Nanobody against a DUF488 domain-containing protein: interface substitutions

The target is a DUF488 domain-containing protein from a marine sediment metagenome, and the binder is a nanobody of 122 residues. The structures and outcomes below are all computed by a structure prediction model, not measured, so real binding may differ.

Target sequence: MILEGYFAKINDYTEDELKLCVASSYPFFVKKGRMTHFPSLAPSEELLRGYKAGEVTWEQYTDKFTDEMRRWMSKQSLKWLKQRDKVGDMIRLLCYERADDRKCHRFLLLDILNSMEDE
Starting nanobody: QVQLVESGGGVVQAGGSLRLSCAASGSISSSAFMAWYRQAPGNVRRLVAAIKVKGGTTNYEDSVRGRFTISRDNAENTVSLQMNSLKPEDTAIYYCNVRQRDESLREHVDSWGQGTQVTVSS

In silico complex, binder last:
Amino acid sequence: MILEGYFAKINDYTEDELKLCVASSYPFFVKKGRMTHFPSLAPSEELLRGYKAGEVTWEQYTDKFTDEMRRWMSKQSLKWLKQRDKVGDMIRLLCYERADDRKCHRFLLLDILNSMEDE
Amino acid sequence: QVQLVESGGGVVQAGGSLRLSCAASGSISSSAFMAWYRQAPGNVRRLVAAIKVKGGTTNYEDSVRGRFTISRDNAENTVSLQMNSLKPEDTAIYYCNVRQRDESLREHVDSWGQGTQVTVSS
């Protein structure tokens, strides 16, 4: 089962959850070992900057991020997470953004993982 | 072969409350999760809340934490979702779910209800 969240709320999540950092860098204010780091599931720096600068729409970001997740390292990370989900782990995907508008890659990852079929 | 029947959906004003119920028929493992998912139009299903059958550990989506409460009645084999302080963004089809191990597949499998509509008007 797969949920999302953000780093500022990490103390509100239960200890039974497998907590994953899906940002490119591990946050300095979270103690090492609290999360497993998956930088292959973060957007490229170029894509994130283009979106934050207003040069890329959310729709374009969604398409480009989905393409980035087809890279070999990203696919292996997604397959590993899907296997953890199937063995009964409760998984939470964490990044920096509160994203009150839900315009964050962690929601795209959530939808990708929930749409994946077994191979 | 778990069969699931949801009830309690409907139309409510923002700030209102609804209680969803799900009756499960069939055998449910003590290692299973019972859960509620929701699906907004044009989106995939997303987990809202889960409760583990053994021990009663609960997990919530951040957007519903403090507003929604998942609970289970062992005697009646039911799972409920109390939804308070409802918002228009909570509008979705809500699905009851049981996830438990299939020993022949060596993995967890899902059972689903038909879904119940929740509509929150402003």

Residues are numbered sequentially along each chain, not by an antibody scheme. In the starting design, CDR1 placed the binder's F33 against the target's M1 and M90. In CDR2, N59 hydrogen bonded to the target's T14, D16 and E17 and also packed on M90. In CDR3, R99 formed a salt bridge with the target's D85, and H108 lay along K86, V87 and G88. The nanobody's framework contributed too: R46 paired with the target's D111, E61 with R102 and D62 with R92. Each variant below was built on the best design so far, called the parent, and compared with it.

The binder bearing R99F and E107Q was predicted to stick to the target far worse than the parent, which stayed as it was. Binder R99 had held the target's D85 through a salt bridge and a side-chain hydrogen bond to its backbone, while E107 sat near D118, a like charge. The model could not place either new side chain with confidence. Phenylalanine has no charge to offer D85, which probably hurt, though the share of E107Q is unknown.

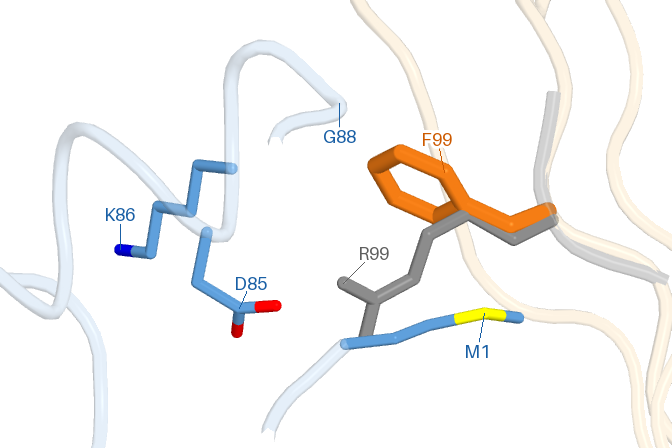
Close-up of R99F, with the variant laid onto the earlier design's pose, the old side chain in gray, the new one in orange and the target's M1, D85, K86 and G88 in blue. In every panel, a dashed line is a polar contact in that particular model; the text goes by what most predictions agree on, which may be fewer bonds.

F33N and N59I were evaluated together for their effect on binding to the target, and the computed call was favorable. Both were carried into the new parent. N33 kept contact with the target's M1 and gained a side-chain hydrogen bond to the backbone of G88, giving up the packing on M90. I59 gave up the hydrogen bonds to T14, D16 and E17 but packed on L3, E17 and M90. A greasy side chain plausibly suits L3 and M90, but the pair was not separated here.

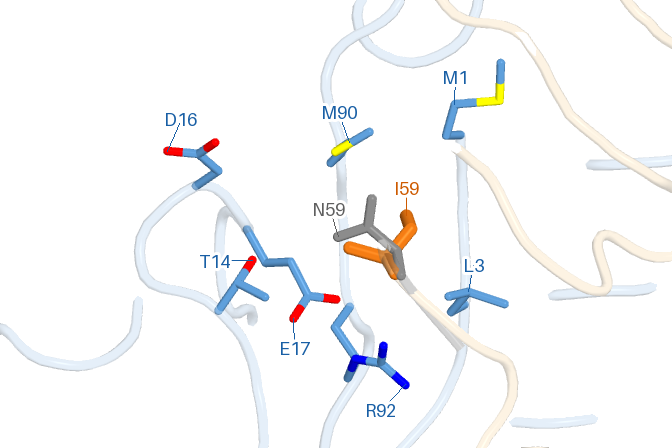
Close-up of N59I with the target's M1, L3, T14, D16, E17, M90 and R92.

Think of N33L plus H108K as a severe downgrade to predicted binding; the parent was kept. N33 had been bonded to the backbone of the target's G88, and H108 had packed on K86 and V87 while bonding to the backbone of V87. Neither replacement settled into a trustworthy position. Leucine cannot make the side-chain hydrogen bond that asparagine made, and lysine brings a positive charge close to the target's own K86. Either could have contributed.

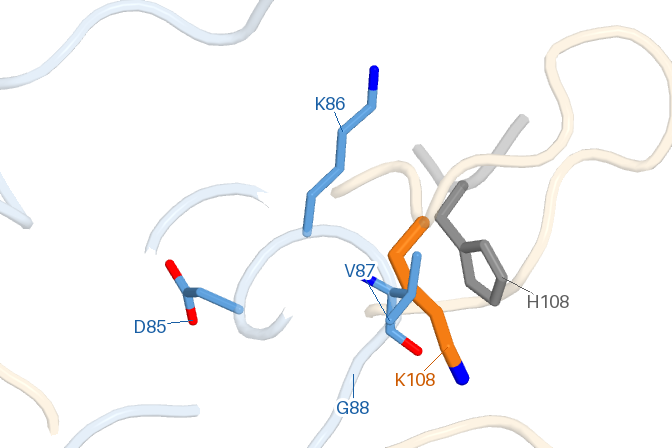
Close-up of H108K, with the variant laid onto the earlier design's pose, and the target's D85, K86, V87 and G88.

As a result of K52Q and I59W, affinity toward the target was predicted to be lost, and the parent stayed in place. K52 in CDR2 had paired with the target's D16 and packed on M90; Q52 held no steady contact. W59 regained hydrogen bonds to T14 and D16 and still packed on E17 and M90, but no longer on L3. The missing charge pair at K52 is a likely part of the loss, and tryptophan's bulk may be another.

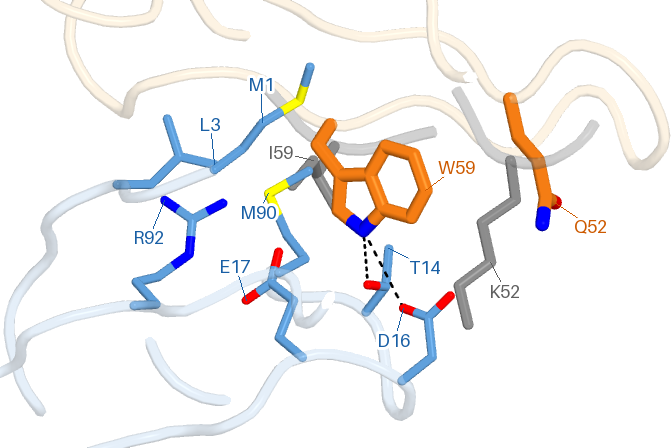
Close-up of I59W and K52Q with the target's M1, L3, T14, D16, E17, M90 and R92.

The binder bearing I59S and N97F was expected to stick to the target far worse than the parent, so neither substitution was kept. I59 had rested on the target's L3, E17 and M90, whereas N97 in CDR3 made only slight contact with M1. The model was unsure where both new side chains would go. Serine is small and polar, so it probably could not replace isoleucine's greasy contact, but N97F may also have done harm.

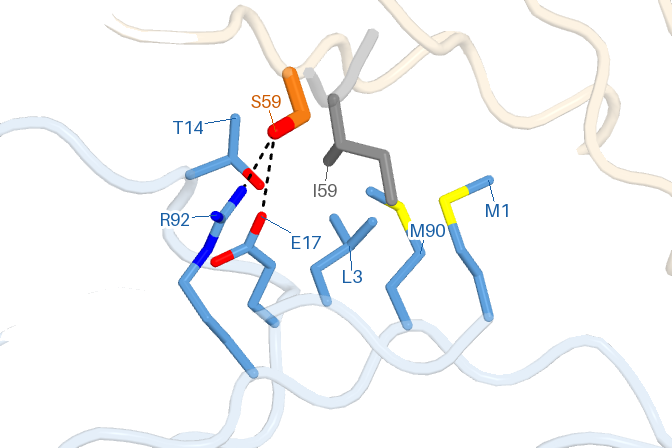
Close-up of I59S with the target's M1, L3, T14, E17, M90 and R92.

R99T and H108K were evaluated for their effect on binding to the target, and the modelled call was strongly unfavorable. The parent did not change. T99 kept only a light touch on the target's M1, having lost the salt bridge and hydrogen bond to D85. K108 was left with faint contacts to K86, V87 and G88, in place of the packing and backbone bond made by H108. The loss of the charge at position 99 is a plausible cause, with lysine at 108 a possible second.

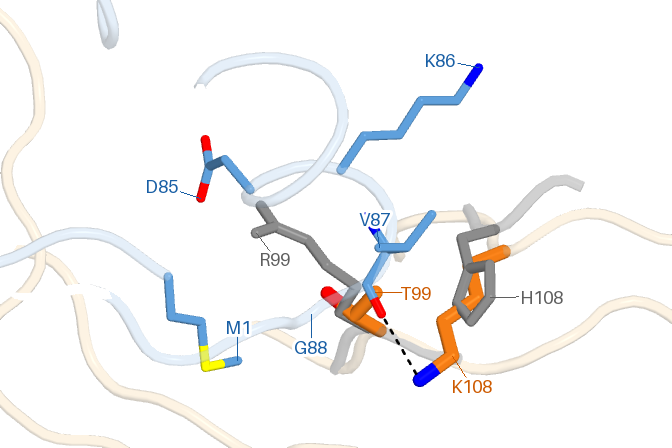
Close-up of H108K and R99T with the target's M1, D85, K86, V87 and G88.

Think of N33A with N97A as a large downgrade to predicted binding, leaving the parent unchanged. A33 still packed on the target's M1 but could not bond to the backbone of G88. A97 lost the slight contact that N97 had with M1. Because N97 contributed so little, the missing bond from position 33 is the likelier reason, although the two changes were not tested apart.

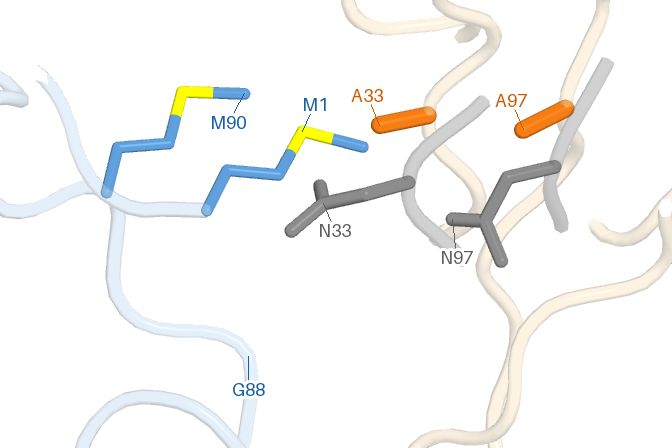
Close-up of N33A and N97A with the target's M1, G88 and M90.

As a result of H108T and D110N, affinity toward the target was predicted to be gained, and both substitutions passed into the new parent. T108 still packed on the target's V87, but without the contact to K86 or the hydrogen bond to the backbone of V87. D110 had faced the target's D118, a like charge; N110 is neutral and only brushed K86. Removing that repulsion may explain the gain, but the two substitutions were not separated.

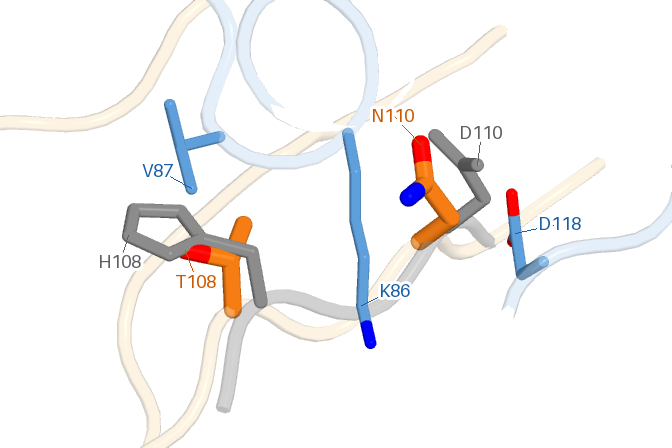
Close-up of H108T and D110N with the target's K86, V87 and D118.

The binder bearing I59R and T108R was predicted to stick to the target far worse than the parent, which was retained. I59 had packed on the target's L3, E17 and M90, and T108 on V87. Neither arginine was placed reliably. A charged side chain is a poor substitute for isoleucine beside L3 and M90, even with acidic residues nearby, and a second positive charge near K86 may have added to the problem.

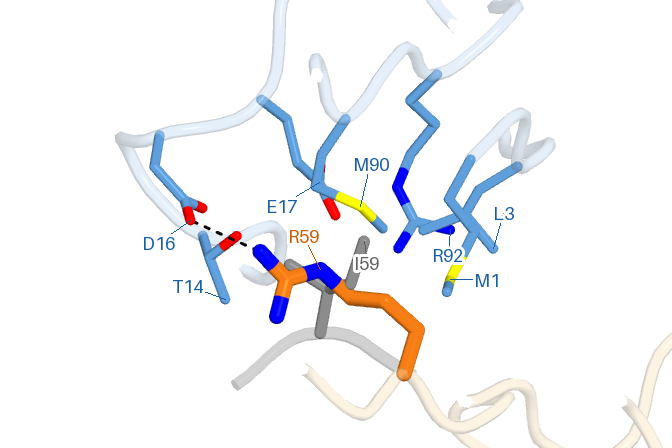
Close-up of I59R with the target's M1, L3, T14, D16, E17, M90 and R92.

T58L and T108I were evaluated for their effect on binding to the target, and the computed call was heavily unfavorable. The parent carried on without them. T58 in CDR2 had only grazed the target's T14, while T108 packed on V87. The predicted positions of both replacements were uncertain. The known contacts do not explain so large a loss, since a greasy side chain at 108 might have been expected to suit V87.

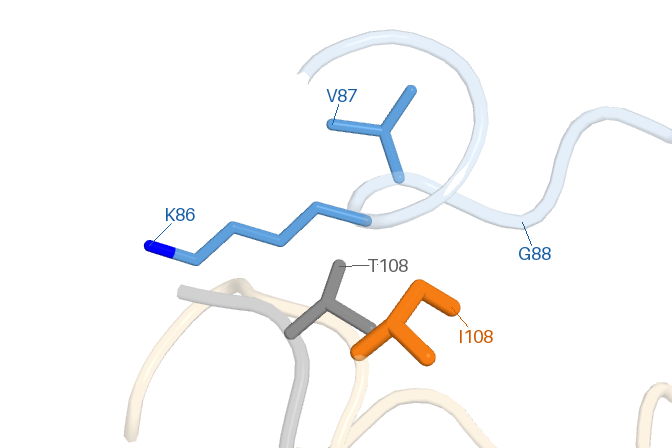
Close-up of T108I with the target's K86, V87 and G88.

Think of N33Q plus K52R as a major downgrade to predicted binding; the parent was not replaced. On paper the contacts held up well. Q33 still packed on the target's M1 and bonded to the backbone of G88, and R52 kept the salt bridge with D16. Elsewhere, R45 lost its backbone hydrogen bond to N114, and T108 lost its packing on V87. Both new side chains are larger than the old ones, which may have disturbed the fit, but the contacts alone do not account for the result.

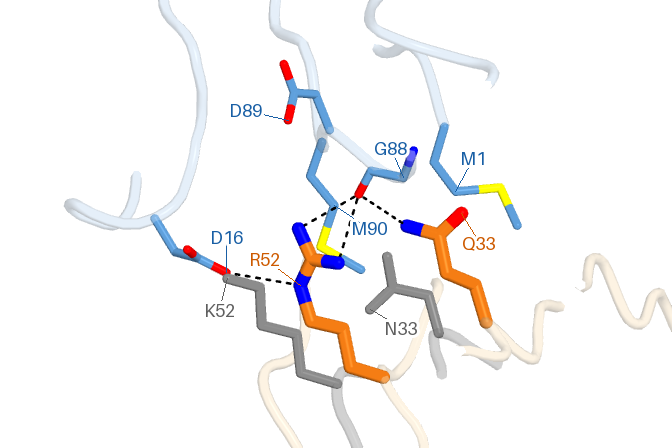
Close-up of N33Q and K52R with the target's M1, D16, G88, D89 and M90.

As a result of I59K and T108V, affinity toward the target was predicted to be lost by a wide margin, and the parent stood. I59 had packed on the target's L3, E17 and M90, and T108 on V87. The model gave no dependable placement for either new residue. Lysine's charge is probably ill suited to the greasy surface of L3 and M90. Why valine should fail beside V87, if it did, is not clear from the contacts.

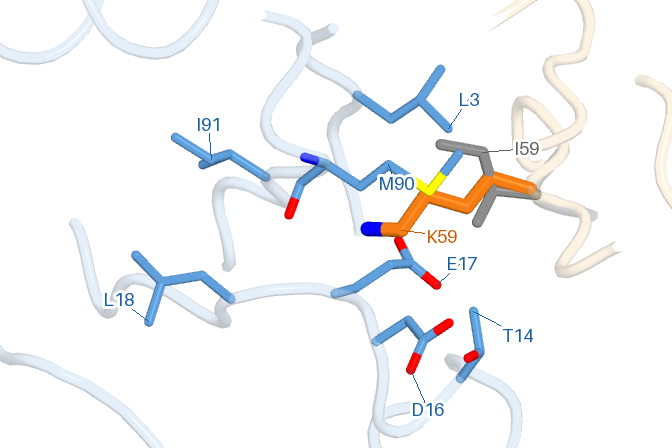
Close-up of I59K, with the variant laid onto the earlier design's pose, and the target's L3, T14, D16, E17, L18, M90 and I91.

The binder bearing I59N and D102E was modelled to stick to the target far worse than the parent, and neither change was adopted. I59N restored the starting design's residue in place of the isoleucine that packed on the target's L3, E17 and M90. D102 in CDR3 had no steady contact with the target. Both new side chains were placed with low confidence. Loss of the greasy contact at 59 is the simplest explanation, since D102 had little to lose.

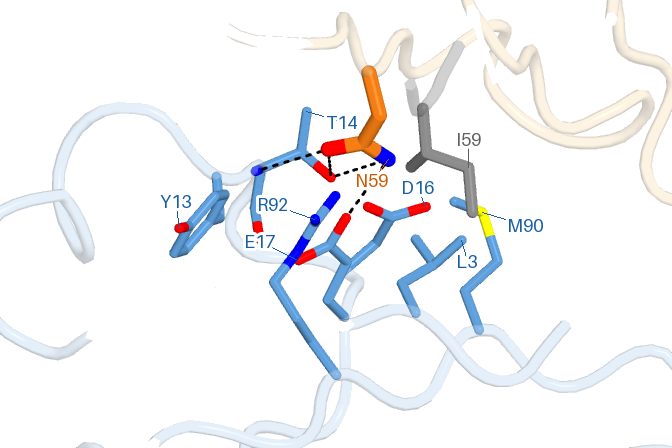
Close-up of I59N with the target's L3, Y13, T14, D16, E17, M90 and R92.

R99E and T108E were evaluated for their effect on binding to the target, and the predicted call was sharply unfavorable. The parent was left alone. R99 had formed a salt bridge with the target's D85, and T108 had packed on V87. The model had no firm answer for where either glutamate would sit. At position 99 the substitution sets a negative charge against D85, so repulsion probably replaced attraction; the part played by T108E is unknown.

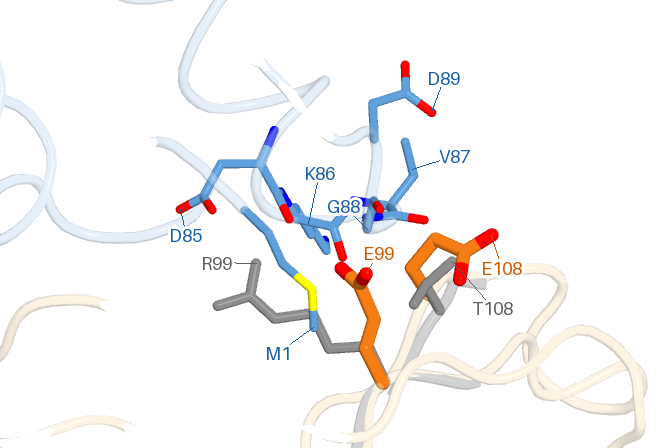
Close-up of R99E and T108E, with the variant laid onto the earlier design's pose, and the target's M1, D85, K86, V87, G88 and D89.

Think of N33S with T57V as a downgrade to predicted binding, so the parent was kept. S33 packed on the target's M1 but lost the hydrogen bond to the backbone of G88. V57 in CDR2 still packed on D16 but lost T57's hydrogen bond to it, and the neighboring K52 gave up its salt bridge with D16. Fewer polar contacts are a reasonable explanation, with no way to say which substitution cost more.

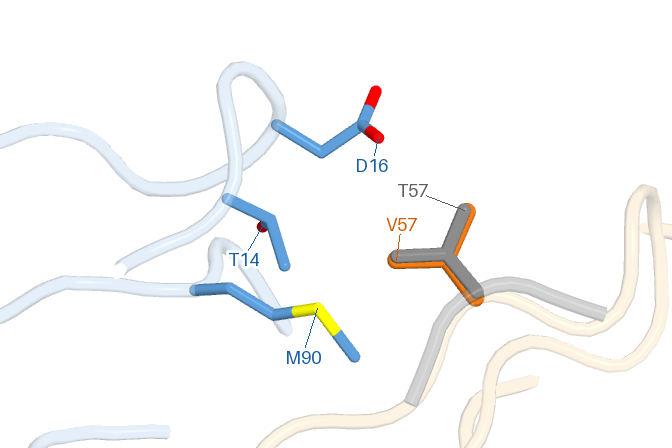
Close-up of T57V with the target's T14, D16 and M90.

The best design overall was therefore the parent carrying F33N, N59I, H108T and D110N, predicted to bind far better than the starting nanobody.

Final nanobody: QVQLVESGGGVVQAGGSLRLSCAASGSISSSANMAWYRQAPGNVRRLVAAIKVKGGTTIYEDSVRGRFTISRDNAENTVSLQMNSLKPEDTAIYYCNVRQRDESLRETVNSWGQGTQVTVSS

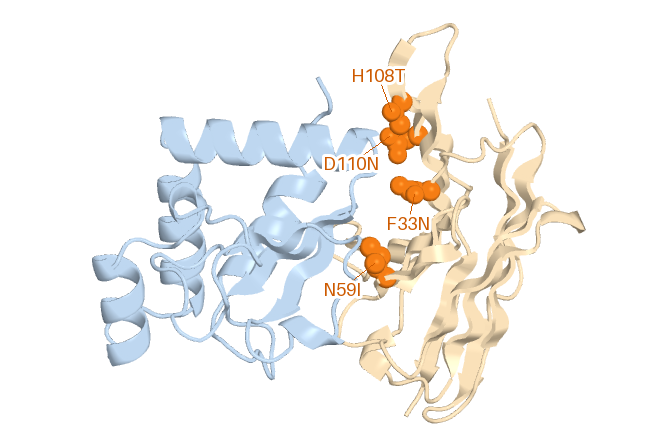
The whole final complex, with the target in pale blue, the binder in pale orange and the side chains that differ from the start as orange spheres.

The predictions favor a binder that meets this target with a few well-matched side chains. Position 59 should be greasy and of moderate size, to pack on the target's L3 and M90: serine, asparagine, lysine, arginine and the bulkier tryptophan all fared worse than isoleucine, though always alongside another change. Position 99 should keep arginine for D85, since phenylalanine, threonine and glutamate all came with large losses. Asparagine is favored at 33, where it packs on M1 and bonds to the backbone of G88; leucine, alanine and serine cannot be counted on for that bond, and glutamine kept it yet still fared badly in a pair. At 52, lysine pairs with D16 and did better than glutamine or arginine, again in paired tests, and T57 is best left to bond with D16. Threonine is the favored residue at 108, beside V87; lysine, arginine, glutamate, isoleucine and valine all appeared in poor variants, for reasons only partly clear. Finally, avoid negative charge facing D85, and probably facing D118 as well.